Designing a minibinder against ribosome-binding factor A

The target is ribosome-binding factor A from the Parcubacteria group, a member of a bacterial protein family that helps the small ribosomal subunit mature.

Target sequence, possibly a single domain of the protein: MASVDRINDLILEEVAMAINREVRIEDSLITITYVQCSPDLKTARIGFSVLPDKLAGTAMRKLEASTSELVAVLRKRTKLRKIPKITWEFDATEREASKIEELIKVANQE

The starting binder, 72 residues long: MEELKKAYEKVVEEAKNDPSLTKEEIIKKMHDIQDSPDYKALPYAGLSKEEQKEFLAINKEYFDKLRKILSQ

The two are predicted to dock like this:
């Protein structure tokens, strides 16, 4: 029985490969940062990051619009009996770190 | 893979060293690499799982480097 962690890695790798081929948004770069399947493997949360961060909404809409194509790729390239329902999540970790750094710099200005 | 890394490294160095480049121009340079026949062929080239991981790791590394440069 494959562990959920191994399934997470499989989906991350295949989705990242497919995005490099299939998904393009003008003036942005997209990368996949994490995958978390539910324990029953019915759903998967897939995190993405985007440059520039302001395009996060546009990137999410494009990823949502491309989901059926991405699922088709997963079905062809994996041996999973059922592909989890994908939910896209914007990974704002680096954006939040940058905001904190800016706030610290402003606070040091007196 | 080495050619890919070299191409990405040139974009990163240009982004660091040329203040006249906009964020949009830098992203276009990345897209030009990614639109090249060699790059587009890589996902289809029958890469081993290790080679696929290397390809993705290279893309992630240079995405992260550009994020730091462009967030300034």
């Amino acid at each position: 029985m494959a562990s959920v962690d191994r399934i997470n890695d499989l989906i991350l790798e295949e989705v990242a490969m497919a995005i490099n081929r299939e998904v393009r948004i003008e003036d942005s770069l997209i990368t996949i940062t994490y995958v978390q399947c539910s324990p029953d493997l019915k759903t998967a949360r897939i995190g993405f990051s985007v440059l520039p961060d302001k395009l996060a909404g546009t990137a999410m809409r494009k990823l949502e619009a491309s989901t059926s194509e991405l699922v088709a790729v997963l079905r062809k390239r994996t041996k999973l009996r059922k592909i989890p329902k994908i939910t896209w999540e914007f990974d704002a970790t680096e954006r939040e770190a940058s905001k904190i750094e800016e706030l610290i710099k402003v606070a040091n200005q007196e | 893979m080495e050619e890919l890394k070299k191409a990405y490294e040139k974009v990163v160095e240009e982004a660091k060293n040329d203040p006249s480049l906009t964020k949009e121009e830098i992203i276009k340079k990345m897209h030009d690499i990614q639109d090249s026949p060699d790059y587009k062929a890589l996902p289809y080239a029958g890469l081993s799982k290790e080679e696929q991981k290397e390809f993705l790791a290279i893309n992630k590394e240079y995405f992260d480097k550009l994020r730091k440069i462009l967030s300034q």

The target's site spans a helix bearing Glu13, Met17, Asn20 and Arg21, a loop from Arg24 to Ser28, and strands bearing the hydrophobic Leu29 and Leu51. Nothing here is measured in a laboratory: every structure and effect is a computer prediction. Each mutant is made from, and compared with, the best binder so far, called the working design. Mutations are always in the binder.

Problem. Ser71, in the binder's fourth helix, makes no lasting contact with the target. What does Ser71 to Asn do?

Solution. Predicted binding is about the same, and serine stays. Asparagine only grazes the target's Leu51 and Asp53, probably too lightly to matter.

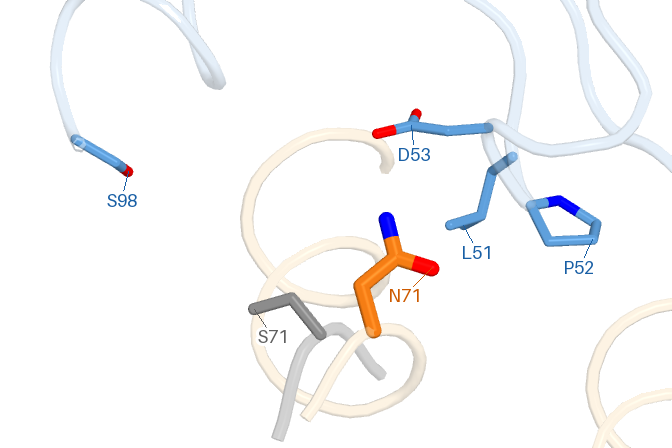
Ser71 to Asn near target Leu51, Pro52, Asp53 and Ser98, with the old side chain gray, the new one orange and target residues blue. Each close-up shows one of several predicted models, with close polar atoms joined by dashes; a bond that most other predictions lack is treated as absent in the text.

Problem. Arg67, in the fourth helix, hydrogen-bonds to the target's Ser49, lies against Leu51 and Glu94, and forms a salt bridge with Asp53. How does Arg67 to Gln fare?

Solution. The mutant is predicted to bind better and becomes the working design. Glutamine keeps the contacts with Leu51 and Glu94 but gives up the hydrogen bond and salt bridge. Elsewhere, binder Ile27 trades target Leu29 for Pro52. A shorter, neutral side chain may sit more comfortably beside hydrophobic Leu51.

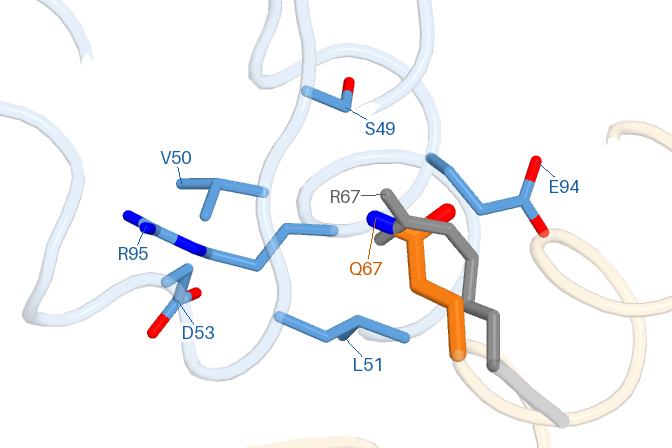
Arg67 to Gln, with target Ser49, Leu51, Asp53 and Glu94.

Problem. Ile27, in the second helix, rests against the target's Ser28, Leu51 and Pro52. What follows from Ile27 to Ser?

Solution. The mutation is predicted to weaken binding. Serine touches target Asp27 and Ser28 and hydrogen-bonds to the backbone of Leu51, but no longer covers Leu51 and Pro52. The new bond apparently cannot repay the lost nonpolar contact.

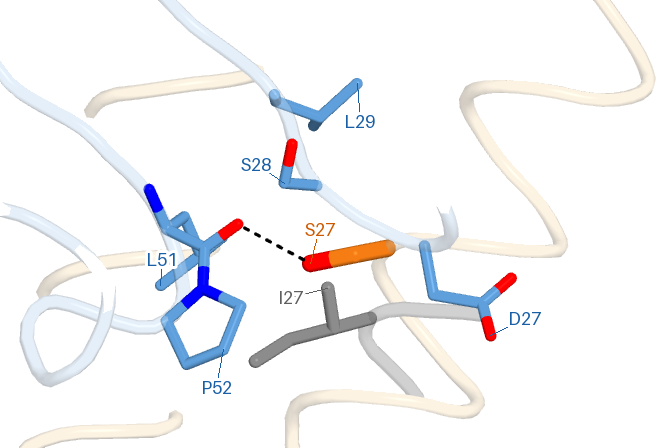
Ile27 to Ser, with target Asp27, Ser28, Leu51 and Pro52.

Problem. Pro43, in the third helix, touches the target's Met17 and Arg21. What is the effect of Pro43 to Leu?

Solution. This mutant is predicted to bind more tightly, and leucine is carried forward. It lies against target Asn20 and Arg21, and its backbone hydrogen-bonds to Arg21. Binder Gln52 also gains hydrogen bonds to target Glu14 and Arg77. Replacing the rigid proline may let this region settle against the target helix.

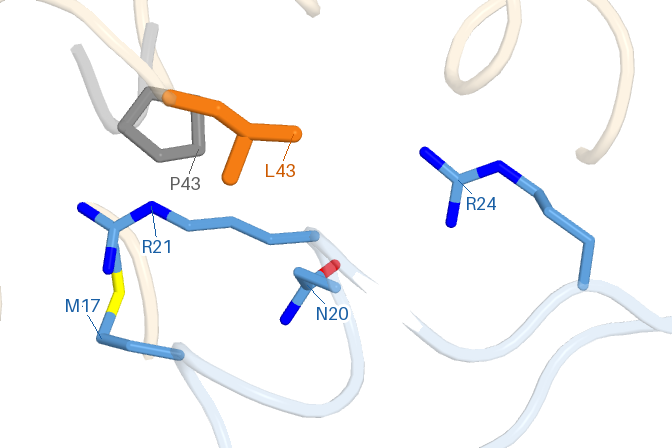
Pro43 to Leu, with target Met17, Asn20 and Arg21.

Problem. Asp38, in the third helix, has no regular partner on the target. What does Asp38 to Glu do?

Solution. The mutant is predicted to bind worse and is set aside. Glutamate finds no partner either. Binder Lys28 loses contact with target Asp27, but the contacts offer no clear explanation.

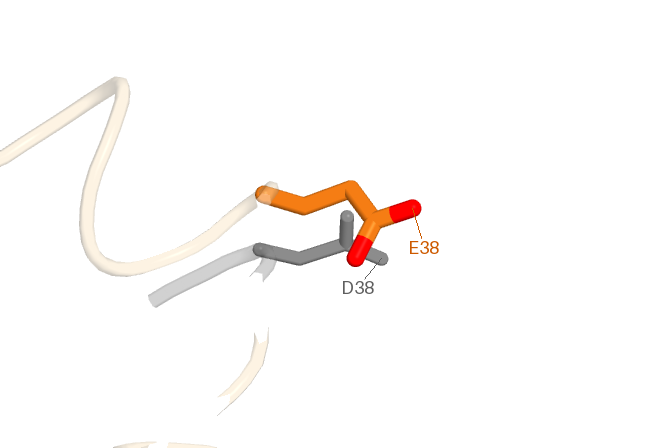
Asp38 to Glu, with no target residue near enough to draw.

Problem. Leu56, in the fourth helix, nestles against the target's Glu13, Ala16 and Met17. How does Leu56 to Phe fare?

Solution. It is predicted to weaken binding. The binder shifts on the target, and phenylalanine instead meets target Leu12 and the stretch from Ile32 to Val35. The ring is probably too bulky for the space leucine fills.

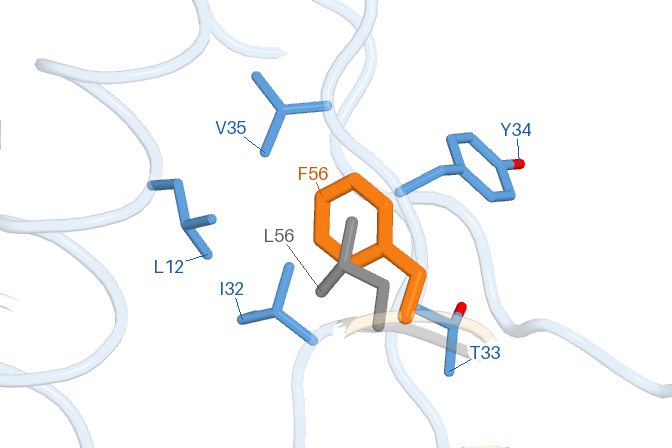
Leu56 to Phe, with the old binder laid onto the new pose beside target Leu12 and Ile32 to Val35.

Problem. Gln67 lies against the target's Leu51 and Glu94. What happens with Gln67 to Lys?

Solution. With lysine, the binder is predicted to bind more weakly, so glutamine stays. Lysine touches Leu51 and restores arginine's hydrogen bond to target Ser49 and salt bridge with Asp53, while binder Ile27 slips off Leu51 and Pro52. Both positive residues trail glutamine, suggesting that reaching Asp53 costs better packing nearby.

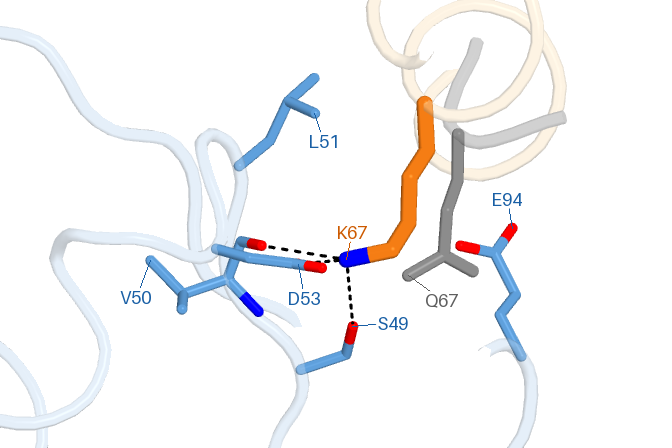
Gln67 to Lys, with target Ser49, Leu51, Asp53 and Glu94.

Problem. Lys53, in the fourth helix, leans on the target's Glu13. What does Lys53 to Arg do?

Solution. Predicted binding hardly changes, and lysine remains. Arginine adds a salt bridge with Glu13, while binder Gln52 loses its hydrogen bond to target Glu14. The gain and loss may cancel.

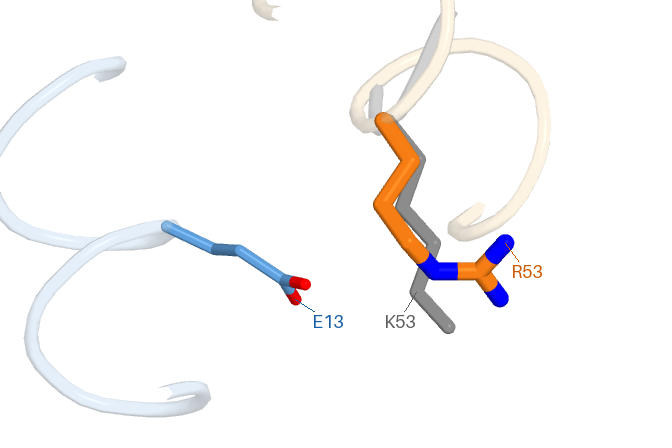
Lys53 to Arg, with target Glu13.

Problem. In the current working design, Ser71 brushes the target's Glu94 and Ser98. What does Ser71 to Asn do here?

Solution. This time it is predicted to weaken binding. Asparagine only skims target Asp53, and binder Ile27 loses target Pro52. The same mutation may act differently because the intervening changes have altered how this end of the helix sits.

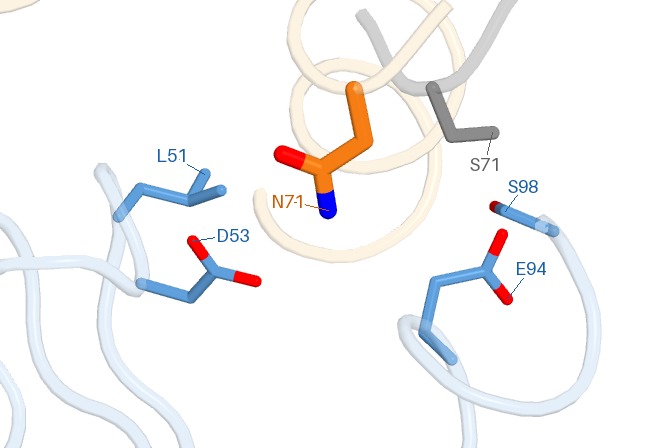
Ser71 to Asn, with target Asp53, Glu94 and Ser98.

Problem. Leu43 touches the target's Asn20 and Arg21, and its backbone hydrogen-bonds to Arg21. How does Leu43 to Ile compare?

Solution. The mutant is predicted to bind worse. Isoleucine keeps its interactions with Arg21 but loses Asn20. Proline also lacks that contact, so leucine's advantage may lie in a shape that reaches Asn20.

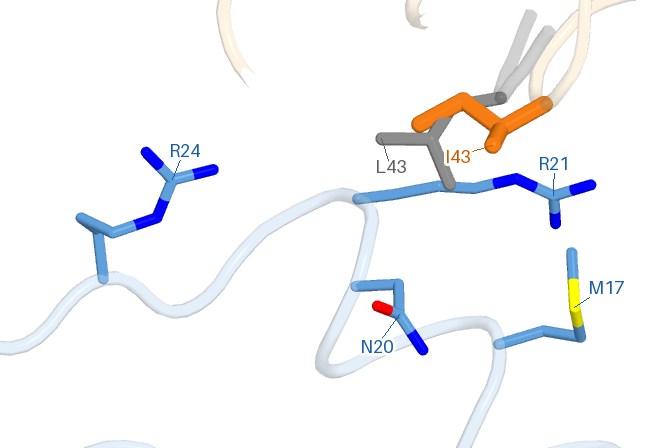
Leu43 to Ile, with target Met17, Asn20 and Arg21.

Problem. Phe55, in the fourth helix, sits against the target's Met17 and Asn20. What follows from Phe55 to Tyr?

Solution. The added hydroxyl is predicted to weaken binding. The ring keeps its partners, but hydrogen bonds disappear from binder Tyr39, Leu43 and Gln52 to target Asn20, Arg21 and Glu14, respectively. The hydroxyl may crowd a closely fitted patch.

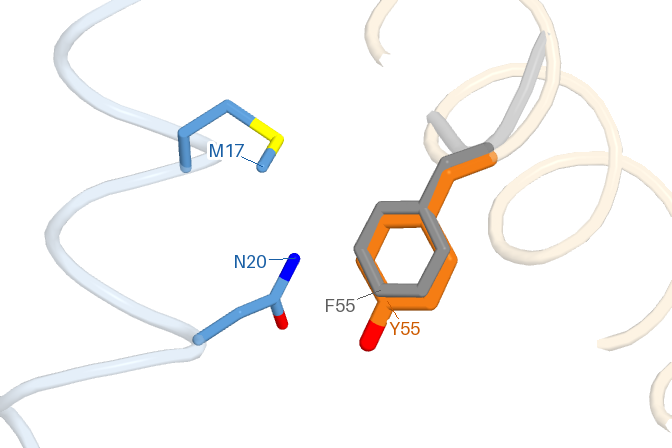
Phe55 to Tyr, with target Met17 and Asn20.

Problem. Leu66, in the fourth helix, contacts the target's Leu51. What is the effect of Leu66 to Tyr?

Solution. This mutant is predicted to bind more weakly. Tyrosine makes only glancing contact with target Leu29 and Leu51, suggesting that a large ring with a polar tip fits this hydrophobic surface poorly.

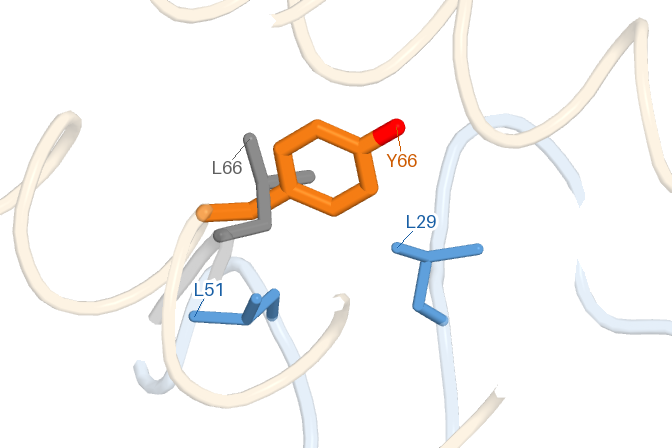
Leu66 to Tyr, with target Leu29 and Leu51.

Problem. Leu66 therefore still rests on the target's Leu51. What is the effect of Leu66 to Ile?

Solution. The mutation is predicted to strengthen binding and joins the working design. Isoleucine keeps the Leu51 contact, while binder Asn59 loses a hydrogen bond to target Asn20. The different branching may fit better, though the contacts do not explain the gain.

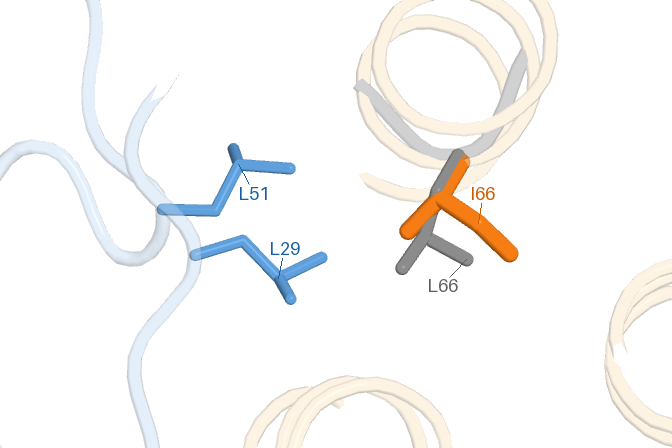
Leu66 to Ile, with target Leu29 and Leu51.

Problem. Gln52, in the fourth helix, touches the target's Met17 and hydrogen-bonds to Arg77. How does Gln52 to Lys fare?

Solution. The mutant is predicted to bind worse. Lysine forms salt bridges with target Asp9 and Glu13, but the binder shifts, and its His31 loses contact with target Glu26 and Asp27. A positive charge suits Arg77 poorly and may draw the binder toward the acidic residues instead.

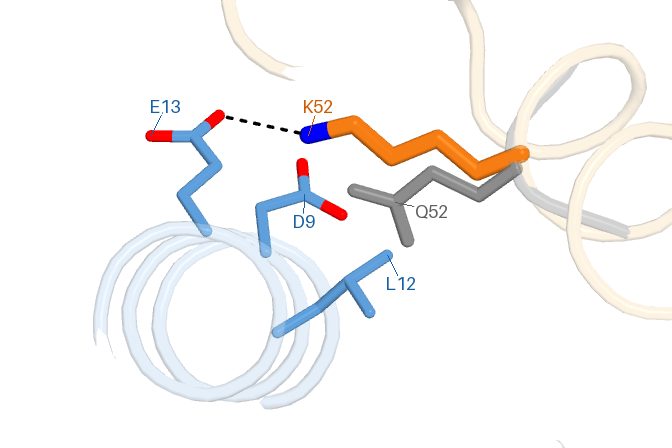
Gln52 to Lys, with the old binder laid onto the new pose beside target Asp9, Leu12 and Glu13.

Problem. With Ile66 in the working design, Asp38 still makes no consistent target contact. What does Asp38 to Glu do now?

Solution. Predicted binding is essentially unchanged, and aspartate stays. Glutamate again finds no partner, which may be why it helps in neither setting.

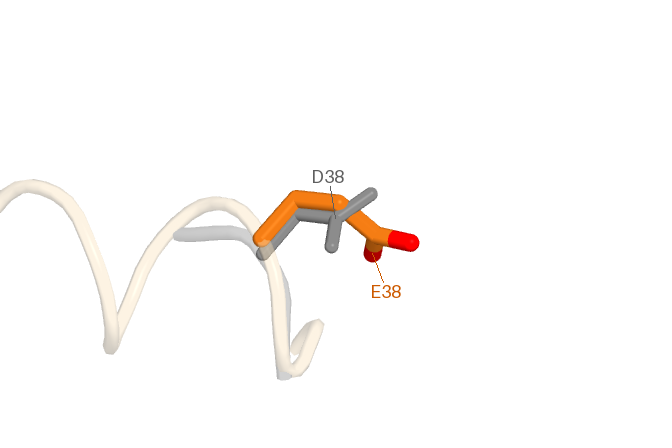
Asp38 to Glu, with no target residue close enough to show.

Problem. Lys23, in the second helix, has no stable contact with the target. What happens with Lys23 to Ala?

Solution. The mutant is predicted to bind about as well, and lysine is kept. Alanine does not engage the target either, so this side chain probably contributes little to the interface.

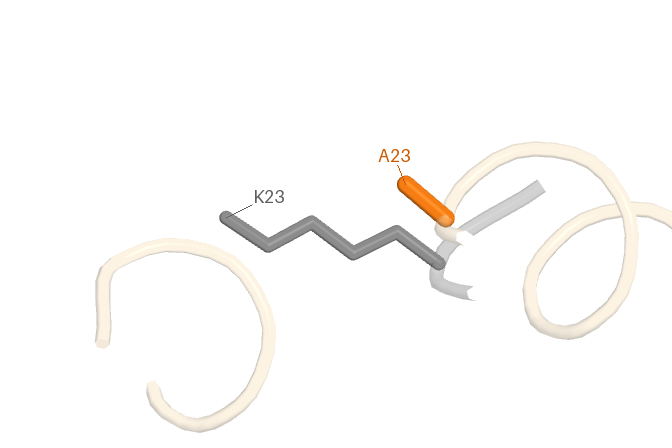
Lys23 to Ala, with no target residue within drawing range.

Problem. Gln34, in the second helix, just reaches the target's Leu29. What follows from Gln34 to Tyr?

Solution. It is predicted to weaken binding. Tyrosine sits more fully against Leu29, but binder His31 loses target Glu26, and binder Ile66 loses target Leu51. The ring may gain its contact by nudging other residues out of place.

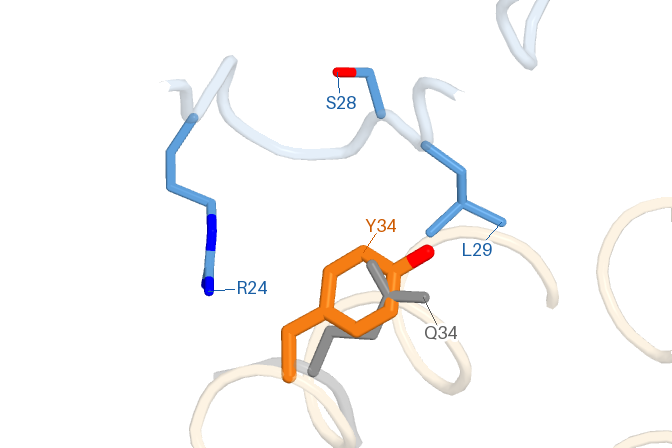
Gln34 to Tyr, with target Arg24, Ser28 and Leu29.

Problem. His31, in the second helix, lies against the target's Glu26 and Asp27 and hydrogen-bonds to the backbone of Ser28. How does His31 to Leu fare?

Solution. The mutant is predicted to bind more weakly, so histidine stays. Leucine touches target Asp27, Ser28 and Leu29, but its side chain cannot form hydrogen bonds. This polar loop probably favors a partner that can.

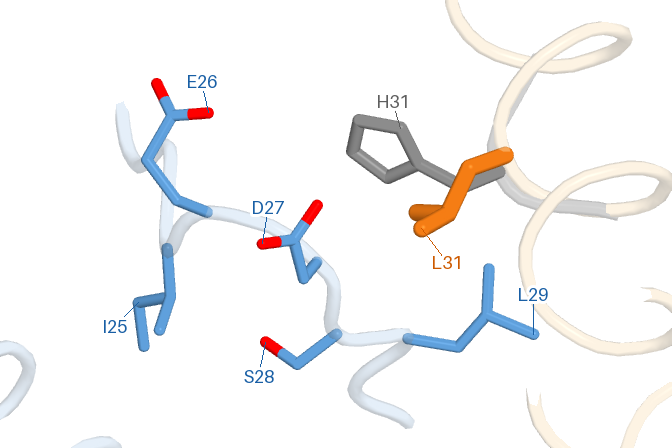
His31 to Leu, with target Glu26, Asp27, Ser28 and Leu29.

The best design overall carries Arg67 to Gln, Pro43 to Leu and Leu66 to Ile. It is predicted to bind far better than the starting binder, and its interface is modelled with confidence.

Final sequence: MEELKKAYEKVVEEAKNDPSLTKEEIIKKMHDIQDSPDYKALLYAGLSKEEQKEFLAINKEYFDKIQKILSQ

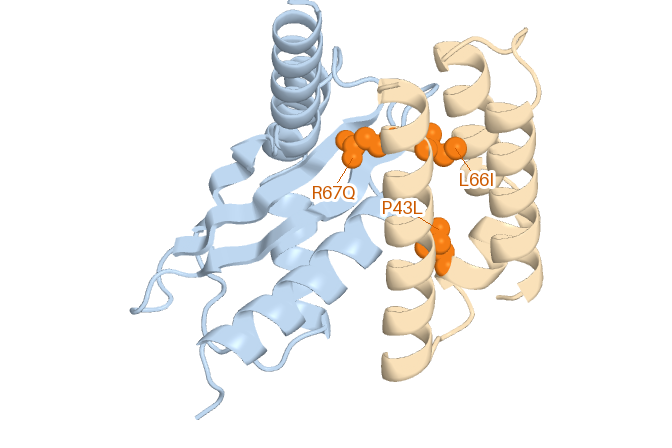
The final complex, with the target pale blue, the binder pale orange and side chains that differ from the start as orange spheres.

Over the target's strands, the predictions favor medium-sized nonpolar side chains around Leu51, namely binder Ile27 and Ile66, with neutral Gln67 alongside. Binder Phe63 spreads across these strands and Met30 covers target Leu29, though neither is tested by mutation. At the target's loop, the predictions favor binder His31, which can hydrogen-bond to the backbone.

Along the target's helix, they favor close fit: binder Leu43 against target Asn20 and Arg21, binder Phe55 and Leu56 against target Met17, and neutral binder Gln52 reaching target Arg77. Binder Tyr39 and Lys49, both untested, add a hydrogen bond to target Asn20 and salt bridges with Glu13 and Glu14, respectively.

The predictions disfavor new aromatic rings at binder positions 34, 56 and 66, tyrosine at 55, serine at 27, leucine at 31, proline or isoleucine at 43, and positive charge at 52 or 67. No mutation that gives its own side chain a new salt bridge improves predicted binding, so at this site they favor preserving fit over adding charge pairs.